Variants of a minibinder against cytochrome b-c1 complex subunit 7

The binder covers a mostly helical surface of cytochrome b-c1 complex subunit 7. Aliphatic and aromatic side chains line these helices, with charged groups among them, and the neighbouring loops offer exposed backbone for hydrogen bonds. The binder has 83 residues and meets this surface with two helices.

Target sequence: MMRASLQFIRRVGTKPEDQTKIIGPTLQQWVYNKAGFNQYGLMRDDMIHETPVVKEALRRLPEDVLDARNFRIVRAGYLCLRKDVLPKEQWTKLEEDVMYLQPYIKEVEAEIAEKKEWEKE

Starting binder sequence: SSDAERERLKRILYPYANEYYELQLNLRDNLPDQARNYDRKLRGGSSPDADARDDRLIRRMYNAVSEFIERNYRDFVDFIDSL

In silico complex, binder last:
Amino acid sequence: MMRASLQFIRRVGTKPEDQTKIIGPTLQQWVYNKAGFNQYGLMRDDMIHETPVVKEALRRLPEDVLDARNFRIVRAGYLCLRKDVLPKEQWTKLEEDVMYLQPYIKEVEAEIAEKKEWEKE
Amino acid sequence: SSDAERERLKRILYPYANEYYELQLNLRDNLPDQARNYDRKLRGGSSPDADARDDRLIRRMYNAVSEFIERNYRDFVDFIDSL
């Protein structure tokens, strides 16, 4: 696992179940924009931890969706290197951030669960 | 009270900052393989010299992304702390 966490700079918080749904649309937009990744044109599903389930979901993506994803990730890398961002009109908006990988993740998870159920016979 | 409401808001917002921080760390960790594969596809193959240039560039990208992530997290958390 290559994930790094700098404990001394994190604020400890408890994420209560469903509390993220109680902030209104305006605050949701503000929080999304404050995170910063949208300035590079990224979507949330561009940044998923690639477990075996996610890797299988990625293999199932339509080619055009996968190609667009790969372009966005590499573009973001070059933008960071140049210490630059996209023009503001090109920043990803929350309403445009389609969770495109989630249907495939759910499909893979359902297949794993079905296989486990059969193996209990 | 107003103070209690501000503290409740902070407790709601910190998890958002932390969640987006974790996503961006995932991106950084995925980036070397993604960039290497993208560059190889554009070249139509691999060679030791091209791979060495790619590795140097990818290392610089990784570090640049790390710097961006830490700055954004600090700014986000500092804002929440100031509420």

All structures and binding effects here are computed predictions, and experiments might show something different. Each mutant makes one swap in the best design so far and is compared with it.

R28→E, in binder helix 1, ranks about level with the starting design. The arginine has no stable partner on the target, whereas the glutamate forms a salt bridge with target R3. Binder S66 also gains a hydrogen bond to that arginine and binder A64 reaches target L81, while binder L27 loses target L42. An ion pair so near the end of the target chain may be too exposed to add much. The swap is not kept.

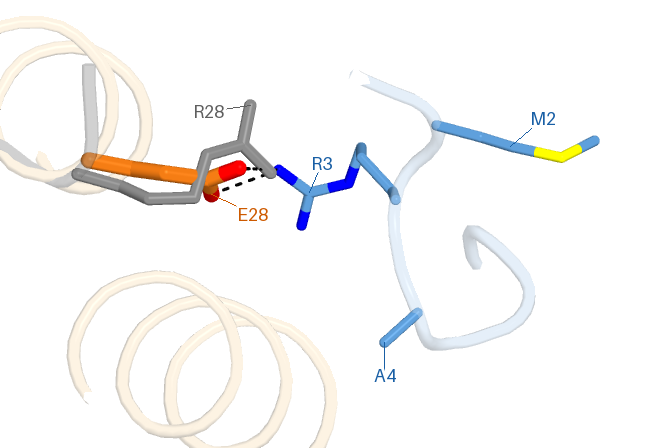
Binder swap R28→E, with the old side chain in gray, the new one in orange, and target M2, R3 and A4 in blue. Each close-up shows one of several predicted models, with close polar atoms joined by dashes; some don't hold up in repeat predictions, and the text doesn't count them.

F68→V, in helix 2, is predicted to bind more tightly. The phenylalanine lies against target G36, Y40 and C80, and the smaller valine keeps Y40 and C80. Binder N72 loses its hydrogen bond to the backbone of target A35, and binder L23 loses target R44. Lost contacts do not explain an improvement, though the ring may be crowded in a space that valine fits more easily. This mutant becomes the best design so far.

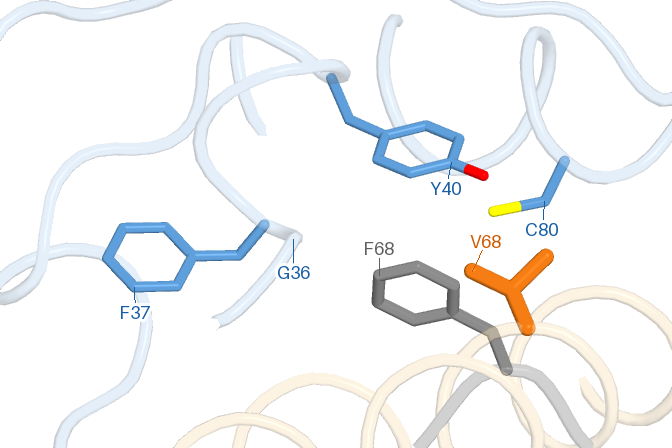
F68→V beside target G36, F37, Y40 and C80.

The predicted effect of D39→F, in helix 1, is positive. The aspartate makes no lasting contact, but the phenylalanine rests on target V74, and farther away binder P15 picks up target T14. The likely benefit is that a nonpolar ring covers a hydrophobic side chain that a carboxylate suits poorly. F39 is carried forward along with V68.

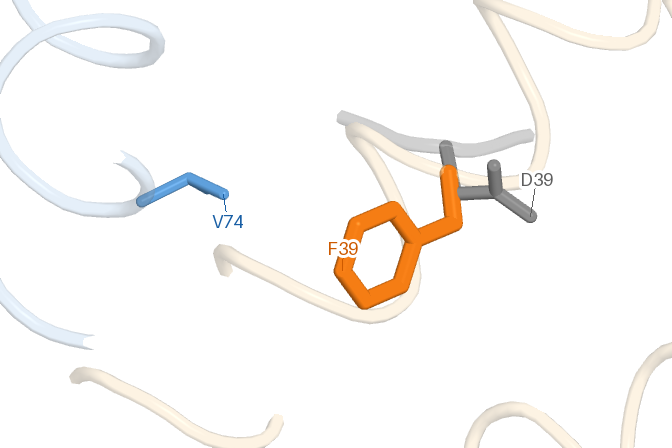
D39→F with target V74.

F76→W, in helix 2, underperforms in silico. The phenylalanine sits among target V31, K34 and A35, and tryptophan trades A35 for W30. Nearby, binder R71 loses its hydrogen bond to target Y40 and binder N72 leaves target G36. Binder P15 also loses target T14, although binder L31 gains target I73. The larger indole may be unable to settle as close to A35, disturbing this stretch of helix. F76 stays.

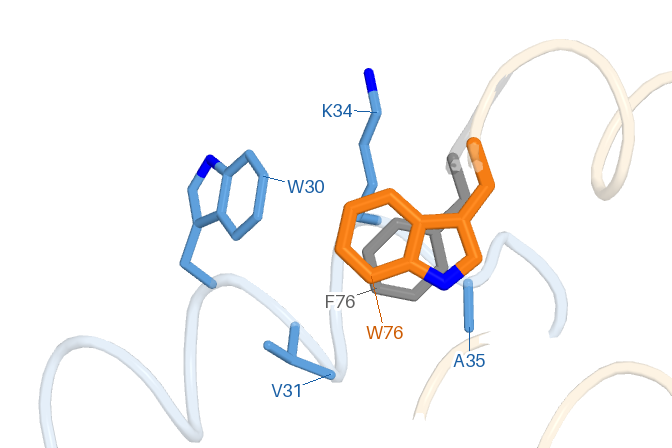
F76→W among target W30, V31, K34 and A35.

N18→D, in helix 1, leaves the ranking about where it was. The asparagine hydrogen-bonds to the backbone of target R11, while the aspartate only grazes target L6. Binder P15 also comes away from target G13 and T14, and binder Y73 from target R10. These contacts with the loop near the target's N-terminus seem to contribute little. The design retains N18.

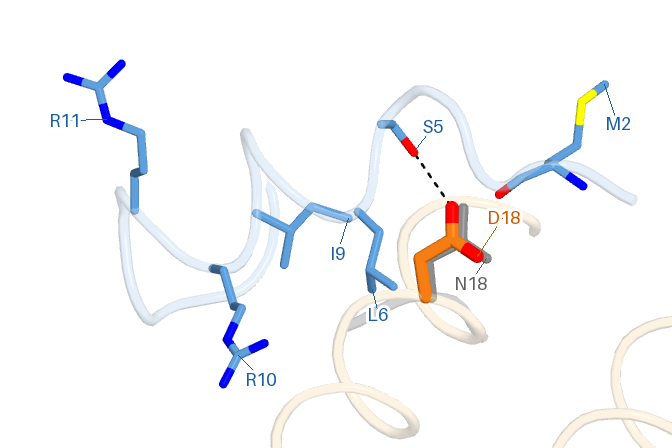
N18→D near target L6, I9, R10 and R11.

With Y38→R, in helix 1, predicted binding is essentially unchanged. Both side chains lie against target F71 and V74, so the aliphatic stem of arginine can apparently stand in for the ring. Binder L31 gains target I73 and G77, while binder Q34 loses its hydrogen bond to target E50, and these changes may offset each other. The tyrosine remains.

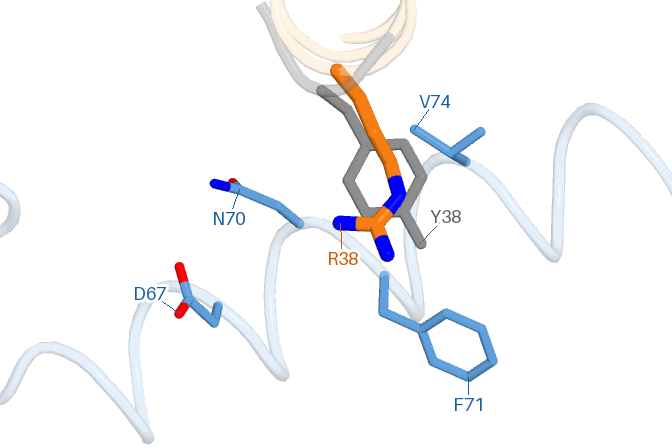
Y38→R alongside target D67, N70, F71 and V74.

E19→S, in helix 1, has a neutral predicted effect. The glutamate has no regular target contact, and the serine makes a hydrogen bond to the backbone of target T14. Binder N18 gains target I9, but binder P15 loses target G13 and binder Y73 loses target R10. A surface hydrogen bond replaces bonds to water, which may be why it brings no net gain. The swap is set aside.

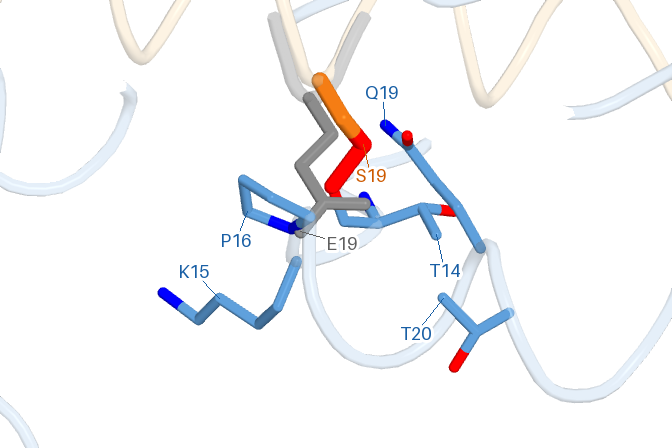
E19→S with target T14, K15, P16, Q19 and T20.

The helix 1 mutant Y21→Q performs on a par with the best design so far in silico. Tyrosine only brushes target L6, and glutamine is just as loosely associated with target R10. The ring probably buries too little surface here to be missed. Y21 is left in place.

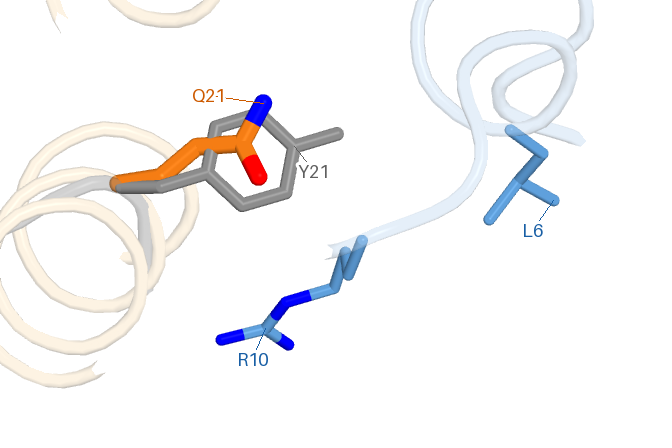
Y21→Q near target L6 and R10.

N26→I, in helix 1, ranks about the same. The asparagine hydrogen-bonds to the backbone of target M47 and lies against target I48 and H49. Isoleucine keeps I48 and H49, but its side chain cannot make the bond. Nonpolar contact may compensate, or the bond may be worth little to begin with. The swap is not adopted.

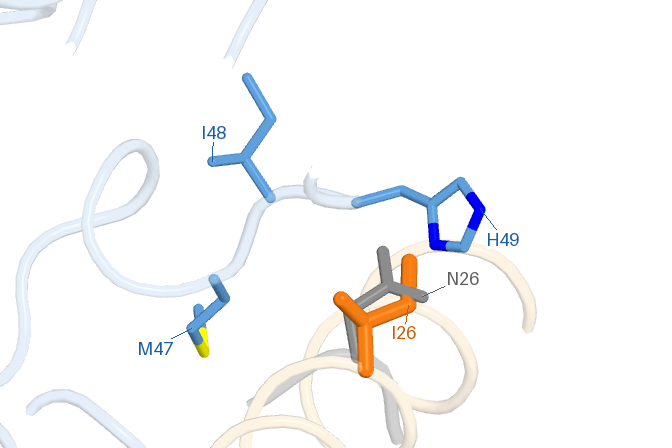
N26→I beside target M47, I48 and H49.

Predicted binding holds steady with V65→I, in helix 2. Valine touches target C80, and isoleucine, one carbon larger, also reaches target G77. Meanwhile binder Q34 loses target I73. There appears to be room for the extra carbon but no net reward for it, and V65 stays.

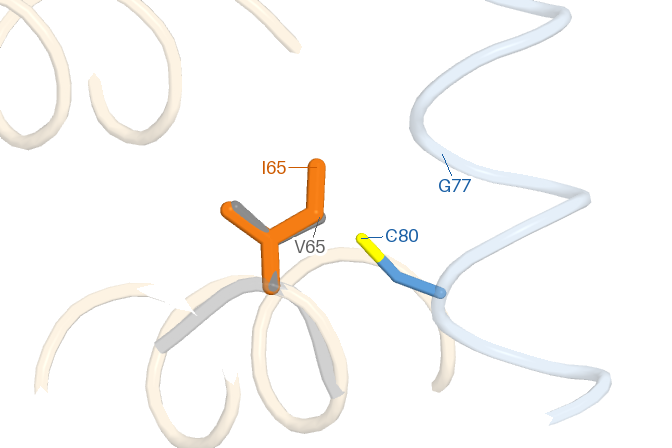
V65→I with target G77 and C80.

R11→N, in binder helix 1, makes no clear difference to the ranking. The arginine skims target G13 and T14, while the shorter asparagine has no consistent contact, and binder Y73 loses target R10. Neither length nor positive charge seems necessary at this edge of the interface. The binder keeps its arginine.

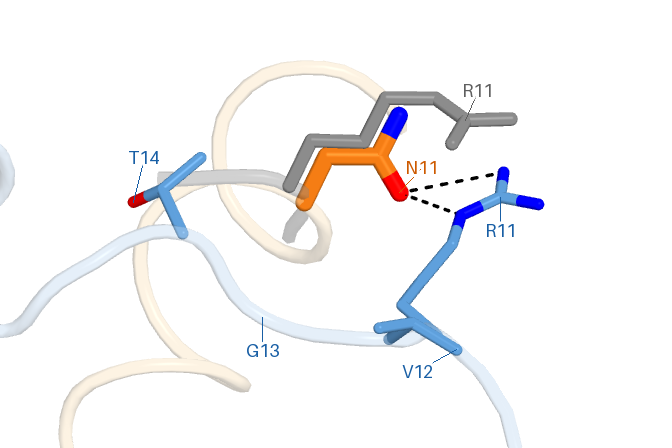
Binder R11→N near target R11, V12, G13 and T14.

Q24→R, in helix 1, is predicted to bind far more weakly. Glutamine hydrogen-bonds to the backbone of target A35 and rests against target F37. Arginine does both as well, so its own contacts do not explain the drop. Around it, binder Y20 loses target R44, binder R71 loses its hydrogen bond to target Y40, and binder N72 loses target G36. A new hydrogen bond from binder E19 to target Q19 and a contact between binder L31 and target I73 do not make up the difference. Plausibly, the longer side chain crowds its neighbours on both helices and brings a positive charge into an enclosed site not far from target R44. Q24 is retained.

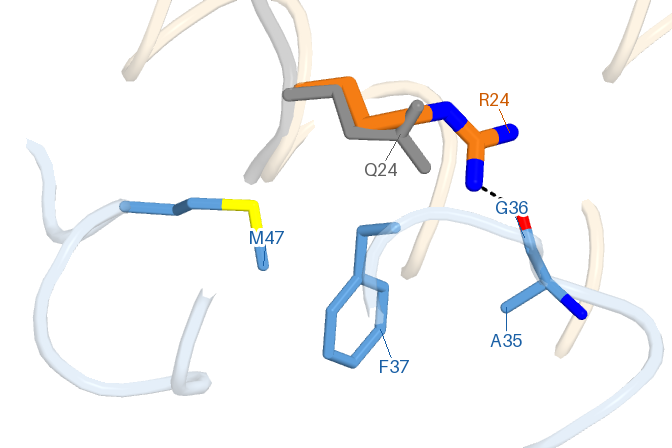
Q24→R among target A35, G36, F37 and M47.

The predicted effect of R71→K, in helix 2, is negligible. Lysine preserves the charge but gives up the arginine's hydrogen bond to target Y40. Binder P15 also loses target G13 and T14, and binder Q34 loses target I73. Since the Y40 bond can go without a clear penalty, its loss alone is unlikely to explain why F76→W and Q24→R rank lower. R71 remains.

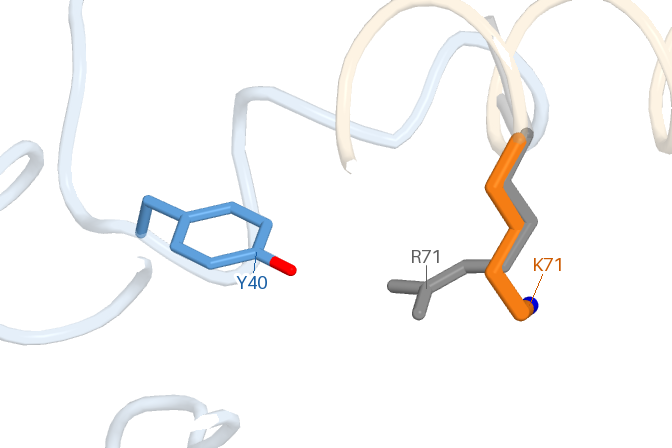
R71→K with target Y40.

E70→Y, in helix 2, roughly matches the best design so far in silico. The glutamate lies against target L6, whereas the tyrosine meets target F8, as binder R74 now does too. Exchanging one partner near the target's N-terminus for another appears to be an even trade, despite the pairing of aromatic rings. The swap is not carried forward.

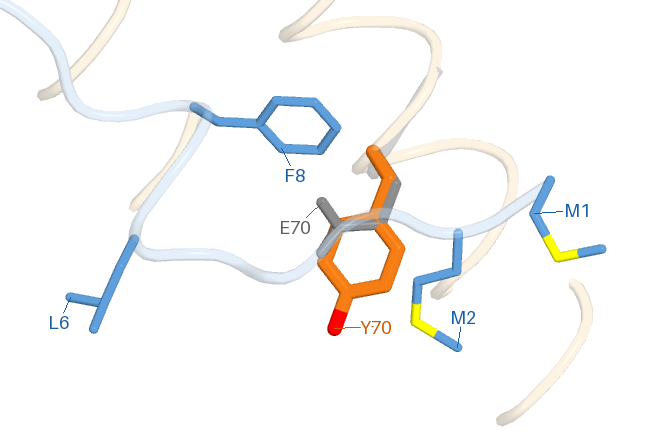
E70→Y near target M1, M2, L6 and F8.

I12→H, in helix 1, ranks neither clearly higher nor lower. Isoleucine makes a hydrophobic contact with target I22, and the more polar histidine finds no stable partner. The binder shifts on the target, parting binder P15 from target G13 and T14 and binder Y73 from target R10. This end of the helix does not seem to be a major anchor. I12 stays.

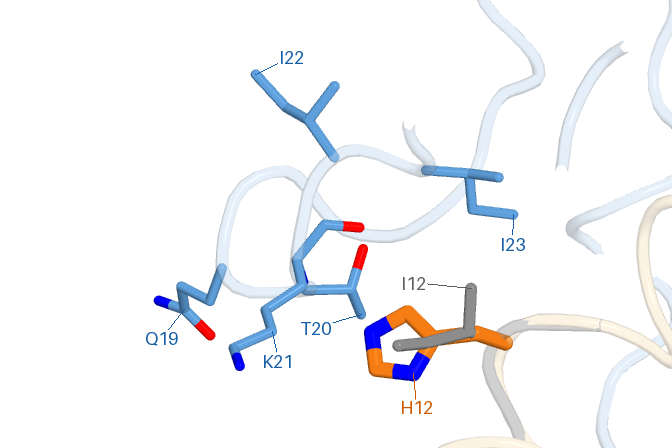
I12→H beside target Q19, T20, K21, I22 and I23.

Y14→R, also in helix 1, is predicted to bind about as tightly as the best design so far. The tyrosine lies along target R11 and G13, and the new arginine engages neither, perhaps because the like charges repel. The binding position moves, and binder P15, Q34 and Y73 lose target G13, I73 and R10, respectively. The lack of a penalty again suggests that this target loop matters little. Y14 is kept.

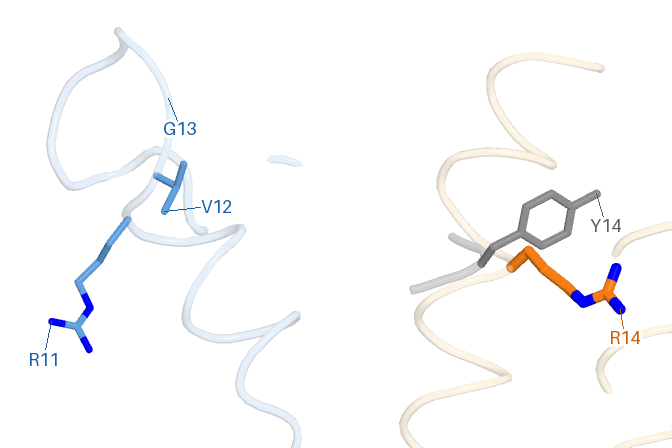
Y14→R with target R11, V12 and G13.

The ranking hardly moves with E70→N, in helix 2. The shorter, neutral asparagine drops the glutamate's contact with target L6 and gains nothing in its place. Glutamate, tyrosine and asparagine all fare alike, so the position appears indifferent to these changes in size and charge. The design keeps E70.

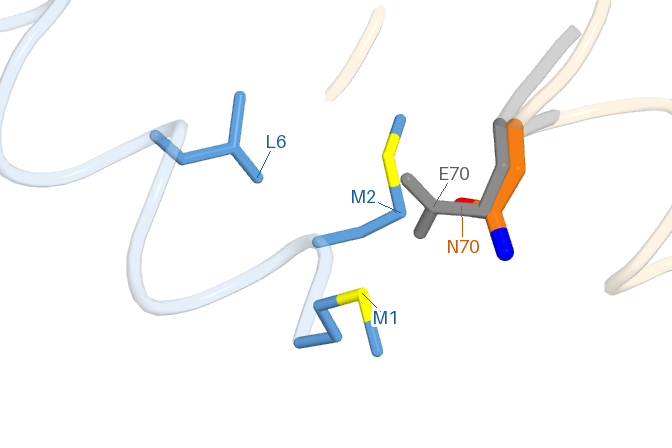
E70→N near target M1, M2 and L6.

R11→K, in binder helix 1, is neutral in silico. Lysine makes the same glancing contact with target G13 and T14 as arginine. Together with the asparagine mutant, this points to a peripheral position, and the swap is not taken up.

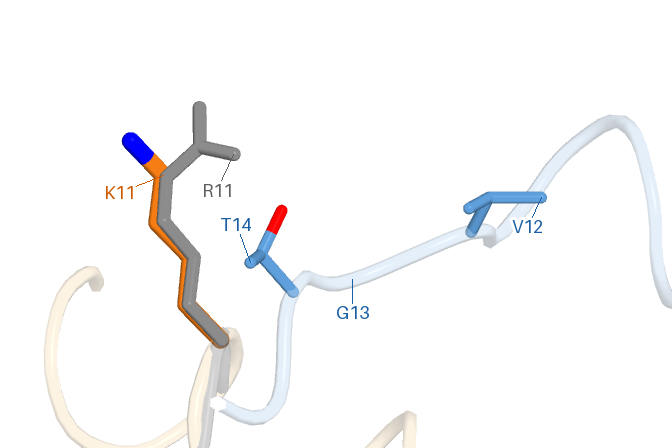
Binder R11→K beside target V12, G13 and T14.

F79→T, in helix 2, leaves predicted binding much the same. The phenylalanine spans target W30 and K34, while threonine reaches only W30, and binder P15 loses target T14. A large ring seems optional here, possibly because binder F76, a helical turn away, also covers target K34. F79 remains.

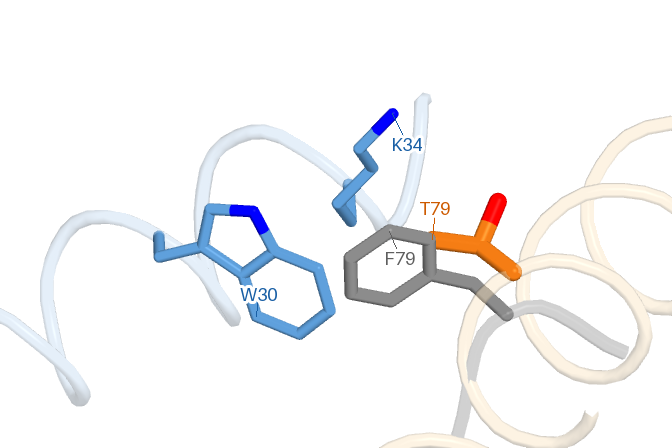
F79→T with target W30 and K34.

The best design overall carries F68→V and D39→F. It ranks far higher than the starting design, and its interface is predicted with confidence.

Final binder sequence: SSDAERERLKRILYPYANEYYELQLNLRDNLPDQARNYFRKLRGGSSPDADARDDRLIRRMYNAVSEVIERNYRDFVDFIDSL

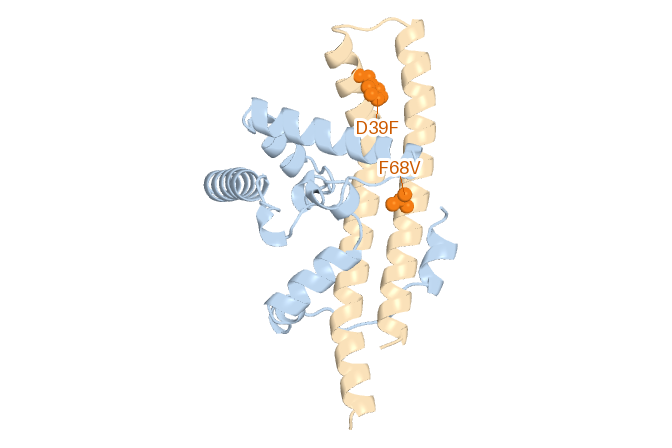
The final complex, with the target in pale blue, the binder in pale orange, and binder F39 and V68 as orange spheres.

The predictions favor a binder that covers the target's hydrophobic helices with nonpolar side chains of well-matched size. Over target F71 and V74, that means phenylalanine in preference to aspartate at binder position 39, next to a tyrosine or arginine at 38. Binder M61, A64 and V65 continue the cover across target G77 to L81, and position 68, against target Y40 and C80, does better with compact valine than with phenylalanine. Position 76, over target V31, K34 and A35, prefers phenylalanine to tryptophan. At position 24, neutral glutamine bonded to the backbone of target A35 is strongly favored over arginine.

The modelled interface also rests on the rings of binder Y16 and Y20, on binder L23 and L27 against target M47, and on salt bridges from binder E22 to target R10 and binder K41 to target D67, although no mutant tests these. Binder positions 11, 12, 14, 18, 19, 21, 26, 28, 65, 70, 71 and 79 tolerate the swaps tried, and adding a polar bond at 19 or 28 brings no clear predicted gain. What the predictions advise against is extra bulk at 76 and, above all, a long, positively charged side chain at 24.